Interviewer: The target is a putative pterin-4-alpha-carbinolamine dehydratase from Chloroflexota: MPAELVKLADEEVQAHLKRLPHWEIDNGMLQRRFTLPSFPSTMFFACAVAHVAEVGQHHPDLNISYNNIAVRFVTHTAGGITVKDFEMAQKVDELWNTFD

The starting binder is a nanobody: EVQLVESGGGVVQPGRSLRLSCAASGFTLFFFAMHWVRQAPGKGLEWIGNILSVFPAEYNPSLKSLVTISRDDSTNTLYLQMNSLRAEDTAIYYCARESDEAEGNQKGVDDLDSWGKGTLVTVSS

Co-folded model of the target and the binder:
């Protein structure tokens, strides 16, 4: 099994979270919330995240409420959080930096 | 038991290259932030850089053009490639594992909790 798809132990999750200070663990998922200036810009960001996820072949849960979007990653086949979830979170952060 | 053993040090001439190794046991390198740190004679600790999983390696800006950190996951071994060595690169070189309890991204030596014994590099003609 590729190392990036192995379920991480708690200490390994913590080691990775230090690299992504805006992300947190919530209900066993790796999550970050984003606030955008408007609903259309929120939907545009959501579509951009979807594109990043498709390229990376690993897809988040997206929860949109008006100007807010929560992006959540987990690896269901591993039963938890993997390095792949962190890799995708980093790509979402890189995407976000282009919106600023 | 977490163990880190550095090797590959020795005497080298200025301008040459050297690759240091750090053999890890008791944990999988890929899953932890691993650092290289050095201490020149009579000086304090100087952070060289780190590597974690799929994230890009990060480097001390003053050393970035001279060093490369890499890892071989099949042998659980961390590497430091050093190029164009100078007399000021004479130091004891350590590998260290970042504490999982530290806050934020650690680009220094403050939160390293497992250290090797170091390997001496002497750059001398």
């Amino acid at each position: 099994m590729p190392a990036e798809l192995v379920k991480l132990a708690d200490e390994e999750v913590q080691a990775h979270l230090k690299r992504l200070p805006h992300w947190e663990i919530d209900n066993g998922m790796l999550q970050r919330r984003f606030t955008l200036p408007s609903f259309p810009s929120t939907m545009f960001f959501a579509c951009a995240v979807a594109h990043v996820a498709e390229v990376g072949q690993h897809h988040p849960d997206l929860n949109i409420s008006y100007n807010n979007i929560a992006v959540r990653f987990v690896t269901h086949t591993a039963g938890g959080i993997t390095v792949k979830d962190f890799e995708m979170a980093q790509k979402v952060d890189e995407l976000w930096n282009t919106f600023d | 038991e977490v163990q880190l053993v550095e090797s590959g040090g020795g005497v080298v001439q200025p301008g040459r290259s050297l690759r240091l190794s750090c053999a890890a046991s008791g944990f999988t390198l890929f899953f932890f932030a691993m650092h290289w740190v050095r201490q020149a004679p009579g000086k304090g600790l100087e952070w060289i850089g780190n590597i974690l999983s799929v994230f890009p390696a990060e480097y001390n800006p003053s050393l970035k053009s001279l060093v490369t950190i890499s890892r071989d996951d099949s042998t659980n071994t961390l590497y430091l490639q050093m190029n164009s060595l100078r007399a000021e690169d004479t130091a004891i070189y350590y590998c260290a594992r970042e504490s999982d309890e530290a806050e934020g991204n650690q680009k220094g030596v403050d939160d390293l909790d497992s250290w090797g014994k170091g390997t001496l590099v002497t750059v001398s003609s």

How does it sit?

Designer: Mostly against target helices. In the binder's CDR1 loop, Phe30, Phe31 and Phe32 cover a patch including target Leu8, Glu12 and Val83. CDR2 lies against target His16, Arg19, Val83 and their neighbours, while Glu98 in CDR3 forms salt bridges with target Lys18 and Arg19. Numbering is sequential along each chain. All structures and outcomes here are computed predictions, untested by experiment.

Interviewer: What does the binder swap p.Val54Ile do in CDR2?

Designer: Predicted binding is stronger. Isoleucine rests against target Val83 and Glu87, as valine does, although binder Phe55 loses contact with target Phe86. The extra carbon may fill the same space more snugly. This mutant becomes the working design, the basis for further swaps and comparisons.

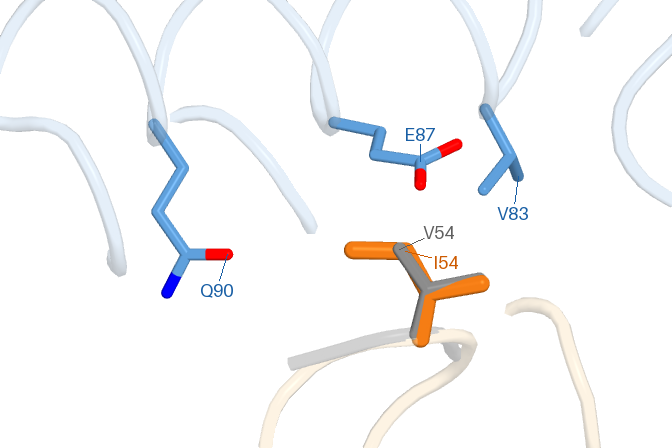
The p.Val54Ile swap, with the old side chain gray, the new one orange, and target Val83, Glu87 and Gln90 blue. These views use one predicted model apiece and draw its polar contacts as dashes; the discussion ignores those that don't recur across predictions.

Interviewer: What about p.Asn50Asp, p.Phe55Tyr and p.Glu103Gln together?

Designer: Predicted affinity decreases sharply, and the mutant cannot be placed reliably. In the working design, Phe55 lies against target Arg19, Leu20 and Gln90, while the other two positions make little contact. An added hydroxyl may be awkward there, but its effect is not isolated.

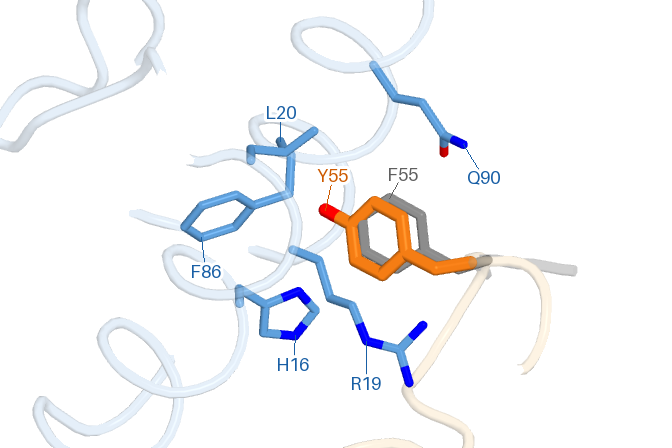
The p.Phe55Tyr swap among target His16, Arg19, Leu20, Phe86 and Gln90.

Interviewer: And p.Phe55Leu with p.Ala102Tyr?

Designer: The pair is predicted to destabilize the complex greatly, leaving its arrangement uncertain. Leucine lacks the flat ring that covers target Arg19 and Leu20, and tyrosine adds bulk where binder Ala102 only grazes target Lys18. Either could be responsible.

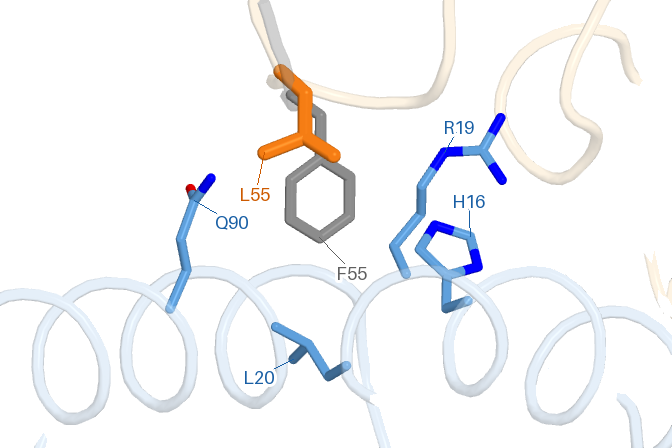
The p.Phe55Leu swap, overlaid on the earlier pose, beside target His16, Arg19, Leu20 and Gln90.

Interviewer: How does p.Glu98Trp fare in CDR3?

Designer: Predicted binding is far weaker, with no dependable pose. The binder's glutamate pairs with the positive charges of target Lys18 and Arg19. A large, neutral tryptophan cannot replace those salt bridges, which probably explains the loss.

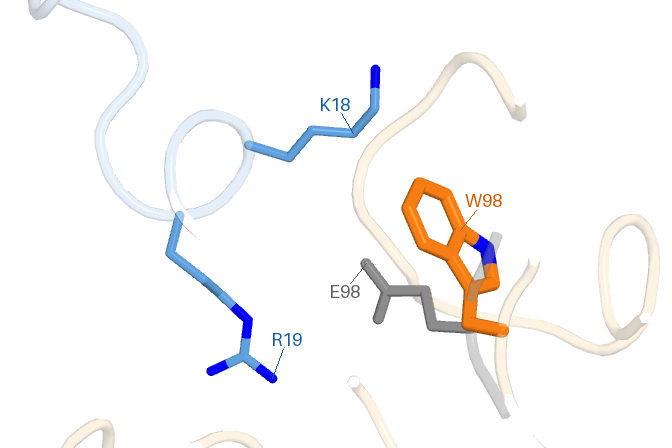
The p.Glu98Trp swap with target Lys18 and Arg19.

Interviewer: What happens with p.Leu52Asn in CDR2?

Designer: Predicted affinity decreases steeply, and the binder's placement becomes unclear. Its leucine nestles against target His16 and Arg19. Although those residues are polar, a histidine's ring face and an arginine's carbon stem offer packing surfaces that probably suit leucine better than an amide.

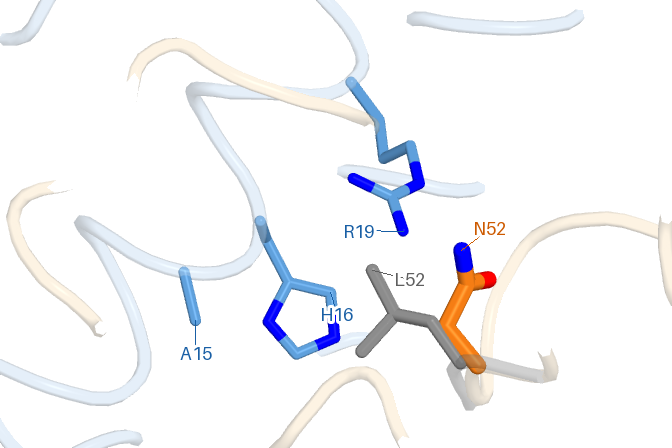
The p.Leu52Asn swap, overlaid on the earlier pose, near target Ala15, His16 and Arg19.

Interviewer: And p.Phe32Tyr in CDR1?

Designer: It is predicted to destabilize the complex severely. Binder Phe32 leans on target Glu11 and Glu12. The hydroxyl may lack room or a hydrogen-bond partner, but without a trustworthy pose the contacts cannot settle that.

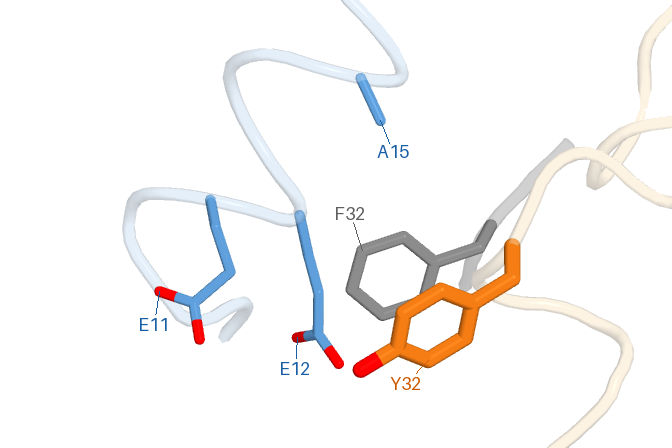
The p.Phe32Tyr swap beside target Glu11, Glu12 and Ala15.

Interviewer: What comes of p.Ile54Leu with p.Asn105His?

Designer: Predicted binding is much weaker, and no clear pose emerges. Leucine branches farther from the backbone than isoleucine, which could spoil the fit against target Val83 and Glu87. Binder Asn105 has no consistent contact in the working design, though its swap may still contribute.

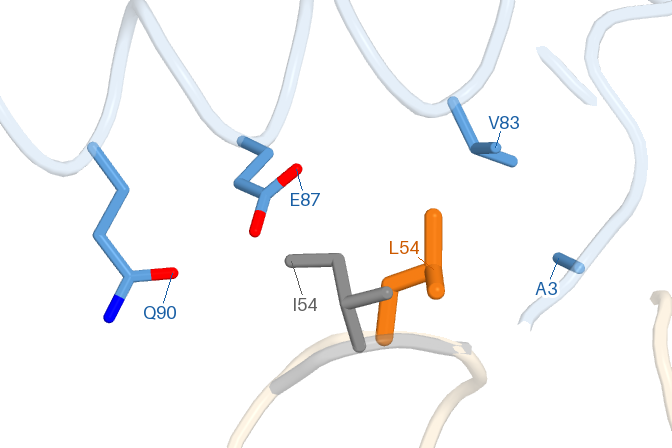
The p.Ile54Leu swap with target Ala3, Val83, Glu87 and Gln90.

Interviewer: How about p.Phe31Leu with p.Asp100Gly?

Designer: Predicted affinity is essentially unchanged. Leucine keeps the contacts with target Leu8 and Glu12 but loses Val6 and Val83. Glycine removes a negative charge near target Glu11, along with most of the packing there. Relief from repulsion may offset the lost contacts. The working design stays as it is.

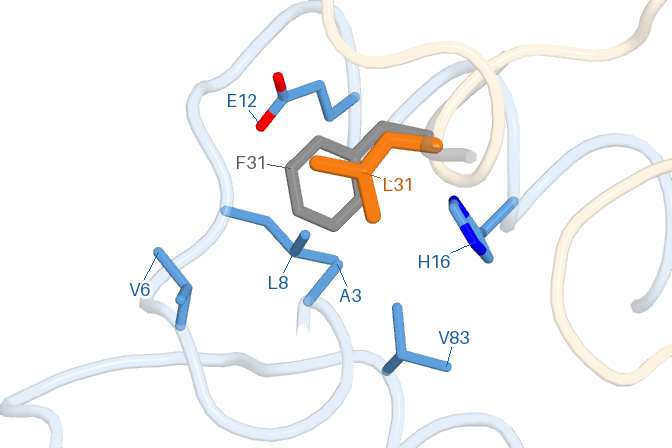
The p.Phe31Leu swap near target Val6, Leu8, Glu12 and Val83.

Interviewer: What do p.Phe32Arg and p.Ser53Tyr do together?

Designer: They are predicted to destabilize the complex heavily, and the mutant has no convincing placement. Binder Ser53 hydrogen-bonds to target His16, where tyrosine may be too large. Arginine might seem suited to target Glu11 and Glu12, but it replaces the ring that rests on them. The two effects cannot be separated.

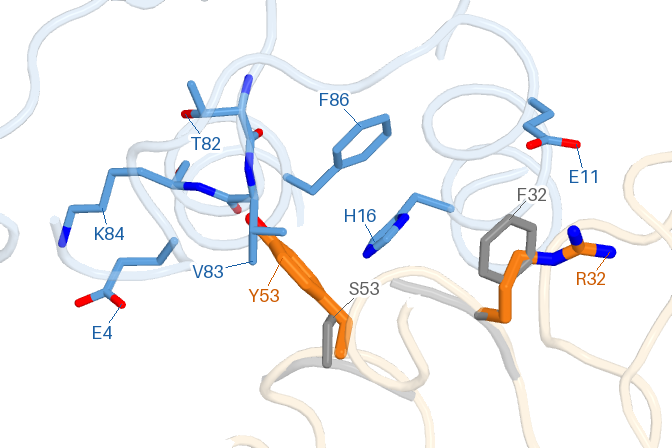
The p.Ser53Tyr and p.Phe32Arg swaps, overlaid on the earlier pose, with target Glu11, His16 and Val83.

Interviewer: And p.Ser99Glu in CDR3?

Designer: Predicted affinity decreases greatly, with the pose unresolved. Binder Ser99 hydrogen-bonds to target Lys18 through its backbone, which glutamate could also do, so that contact does not explain the result. The longer side chain may disturb the loop.

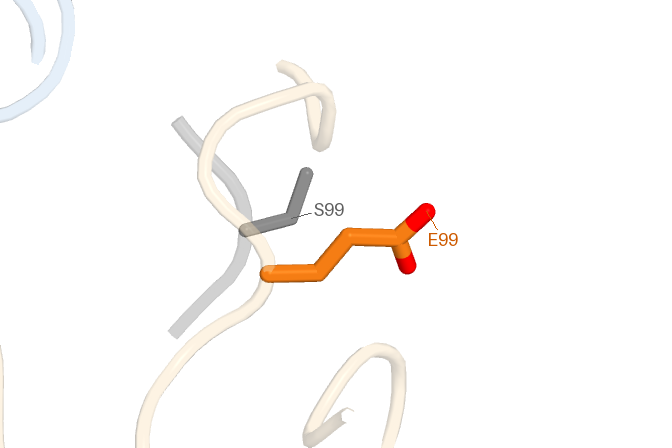
The p.Ser99Glu swap, with no target residue near enough to draw.

Interviewer: What about p.Ala33Leu, p.His35Gly and p.Phe55Thr?

Designer: Predicted binding is far weaker, and the new contacts are uncertain. Binder Ala33 and His35 only brush target Arg19, whereas Phe55 covers it along with target Leu20 and Gln90. Threonine probably cannot span that surface, though the other swaps could also reshape CDR1.

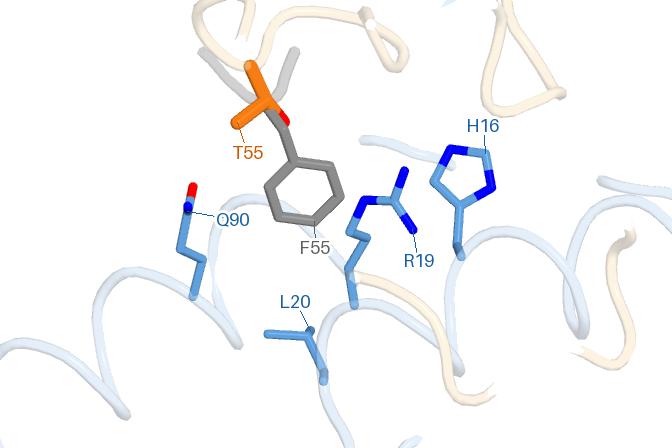
The p.Phe55Thr swap, overlaid on the earlier pose, near target His16, Arg19, Leu20 and Gln90.

Interviewer: And p.Ala33Asp, p.Leu52Ile and p.Ile54Tyr?

Designer: This mutant is predicted to destabilize the complex strongly, and it lacks a reliable pose. It adds a charge near target Arg19, alters the branching against target His16, and puts a large ring by target Val83 and Glu87. Any of these could upset the fit.

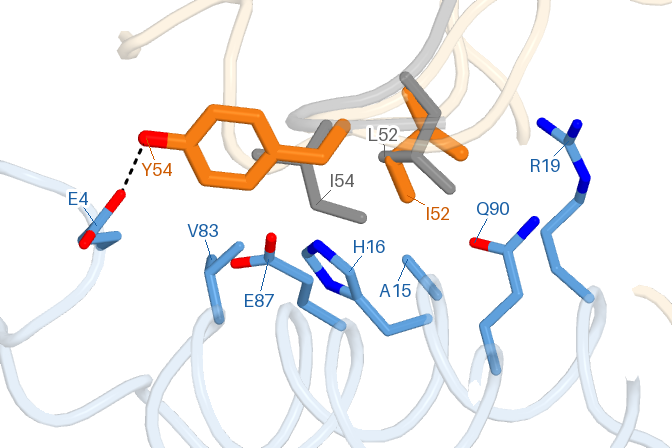
The p.Ile54Tyr and p.Leu52Ile swaps with target His16, Arg19, Val83 and Glu87.

Interviewer: How do p.Phe30Tyr, p.Phe31Tyr and p.Ile54Val fare?

Designer: Predicted affinity increases greatly. Binder residue 30 shifts from target Ala3 and Val83 to Met1 and Pro2. Binder Tyr31 keeps target Leu8, Glu12 and Val83 while trading Val6 for Pro2, and binder Asp73 gains a hydrogen bond to the backbone of target Met1. The restored valine still meets target Val83 and Glu87. Engaging the target's N-terminus may be the advantage, though no single swap can take the credit. All three enter the working design.

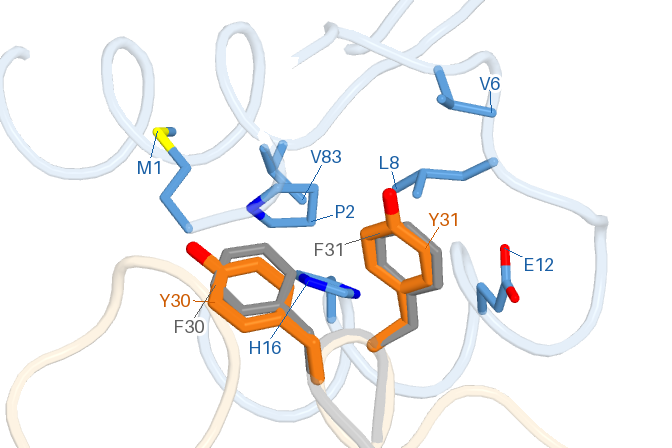
The p.Phe31Tyr and p.Phe30Tyr swaps with target Met1, Pro2, Leu8, Glu12 and Val83.

Interviewer: What does p.Val54Phe do from there?

Designer: Predicted binding is weaker. The ring reaches target Phe86 and Gln90 as well as Val83 and Glu87, but neighbouring binder Phe55 loses target His16. The bulk may nudge CDR2 out of position, so touching more of the target need not help.

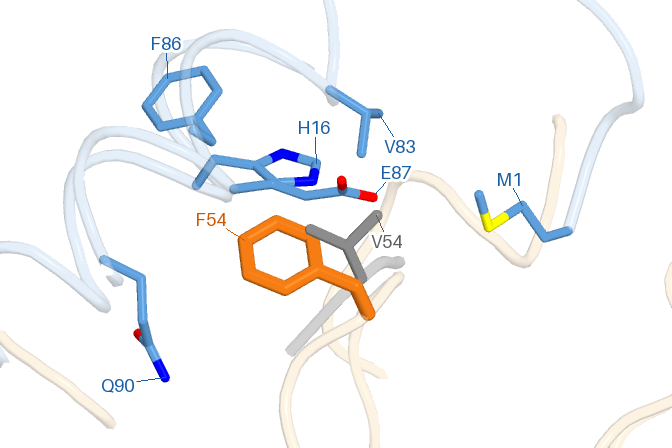
The p.Val54Phe swap among target Val83, Phe86, Glu87 and Gln90.

Interviewer: And p.Tyr31Arg?

Designer: Predicted affinity decreases drastically, and no pose is well supported. Arginine could in principle pair with target Glu12, but the tyrosine also lies against target Pro2, Leu8 and Val83. That largely nonpolar patch probably accommodates a charge poorly.

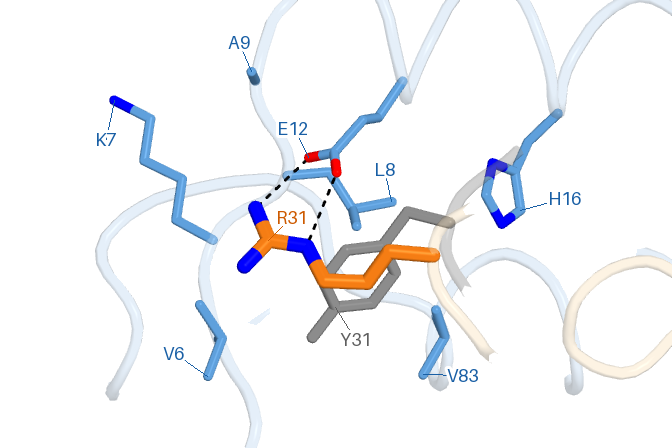
The p.Tyr31Arg swap near target Val6, Leu8, Glu12 and Val83.

Interviewer: What happens with p.His35Asp and p.Val54Ile?

Designer: Together they are predicted to destabilize the complex considerably. Binder residue 35 loses its light touch on target Arg19, isoleucine meets target Glu87 but not Val83, and binder Glu98 loses its salt bridge to target Lys18. Isoleucine's earlier benefit casts suspicion on the aspartate, but CDR1 now differs, so that remains an inference.

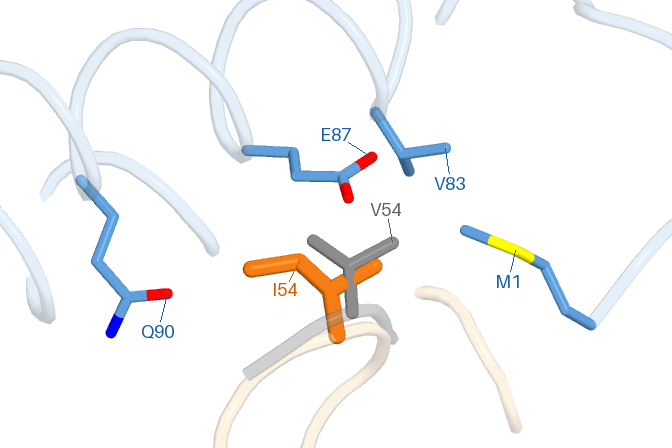
The p.Val54Ile swap with target Met1, Val83, Glu87 and Gln90.

Interviewer: How about p.Tyr31Arg combined with p.Ser99Arg and p.Asp111Tyr?

Designer: Predicted binding is much weaker, with no credible placement. The arginine at binder position 31 causes a large loss alone, so this says little about the other swaps, although both make the surroundings of target Lys18 less welcoming to a positive charge.

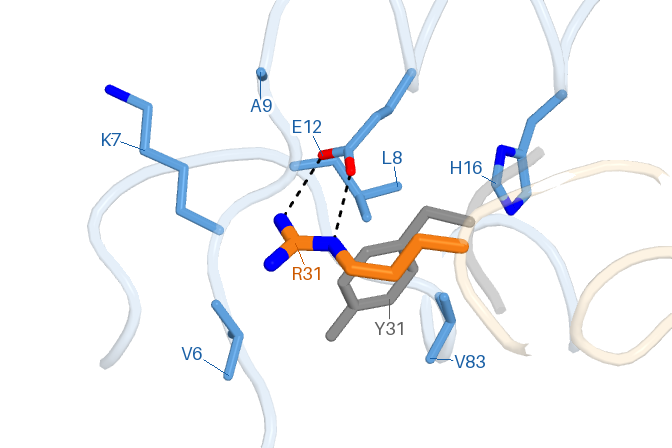
The p.Tyr31Arg swap in this mutant, beside target Leu8, Glu12, His16 and Val83.

Interviewer: And p.Ala33Pro, p.His35Phe and p.Asp100Ser?

Designer: Predicted affinity decreases. Proline gains packing against target Ala15 and Arg19, while phenylalanine only skims that arginine. Serine removes the repulsion with target Glu11 but gives up Gln14 and Ala15, and CDR1 shifts from target Met1 and Pro2 toward Ala3. These mixed changes point to no single cause.

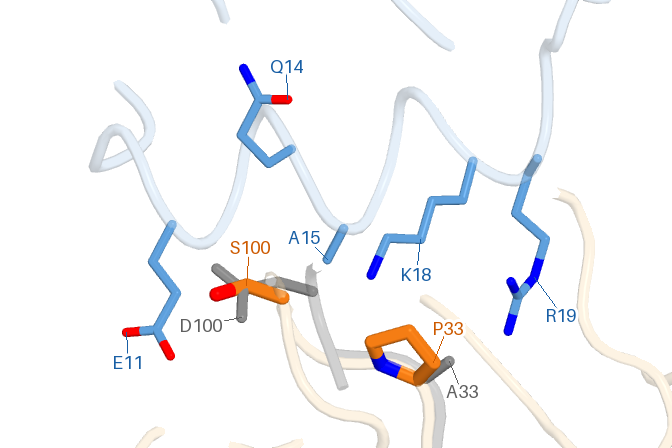
The p.Asp100Ser and p.Ala33Pro swaps with target Glu11, Gln14, Ala15 and Arg19.

Interviewer: What about p.Ser99Asp with p.Asp100Pro?

Designer: The pair is predicted to stabilize the complex. Binder Asp99 keeps the backbone hydrogen bond to target Lys18. Proline removes the like charge beside target Glu11 while retaining contact with it, Gln14 and Ala15, and may stiffen the loop. Binder Tyr31 also gains a hydrogen bond to the backbone of target Ala3 as CDR1 leaves target Met1 and Pro2. Neither swap is tested alone, and both join the working design.

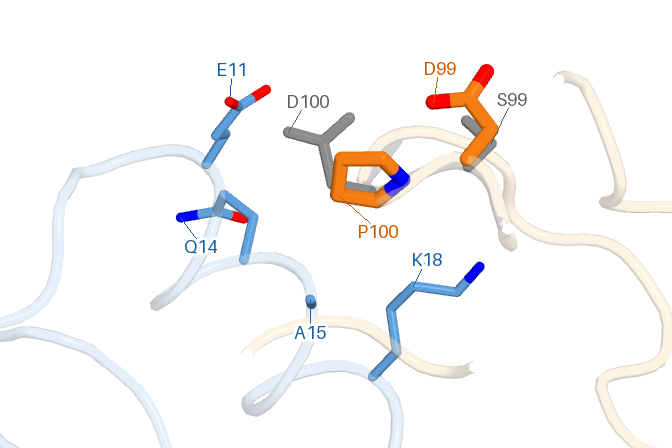
The p.Asp100Pro and p.Ser99Asp swaps with target Glu11, Gln14, Ala15 and Lys18.

Interviewer: Which design ranks highest overall?

Designer: That one, whose predicted binding is far stronger than the starting design's. It carries p.Phe30Tyr, p.Phe31Tyr, p.Ser99Asp and p.Asp100Pro, with position 54 back at valine: EVQLVESGGGVVQPGRSLRLSCAASGFTLYYFAMHWVRQAPGKGLEWIGNILSVFPAEYNPSLKSLVTISRDDSTNTLYLQMNSLRAEDTAIYYCAREDPEAEGNQKGVDDLDSWGKGTLVTVSS

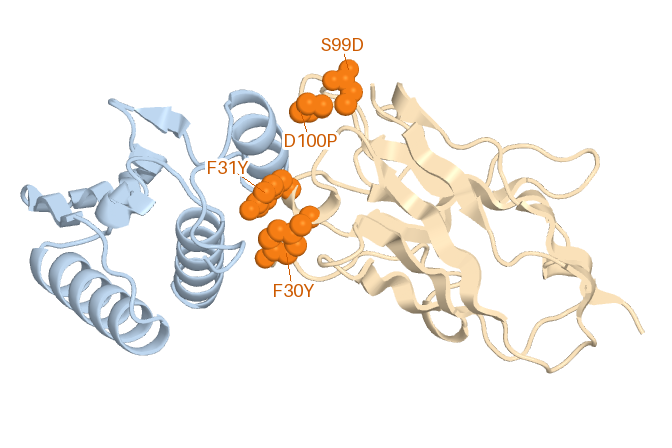
The final complex, with the target pale blue, the binder pale orange and side chains that differ from the start as orange spheres.

Interviewer: So what does this target want from a binder?

Designer: The predictions favor aromatic packing from CDR1: Tyr30 and Tyr31 by the target's N-terminal stretch, and Phe32 against target Glu11 and Glu12. In CDR2, they favor nonpolar Leu52 and small, hydrogen-bonding Ser53 at target His16, valine or, in some backgrounds, isoleucine at binder position 54, and the Phe55 ring across target Arg19 and Leu20.

In CDR3, they favor acidic and polar partners for target Lys18 and Arg19. Binder Glu98 bridges both, supported in the final design by a salt bridge from Asp111 and hydrogen bonds from Gln106 and the backbones of Asp99 and Ala102. Binder Pro100, in combination with Asp99, supplies uncharged packing beside target Glu11.

The single swaps they argue against put arginine at binder position 31, tyrosine at 32, asparagine at 52, phenylalanine at 54, tryptophan at 98 or glutamate at 99. Even one added hydroxyl can be costly, so each side chain needs the shape as well as the chemistry to suit its patch of the target.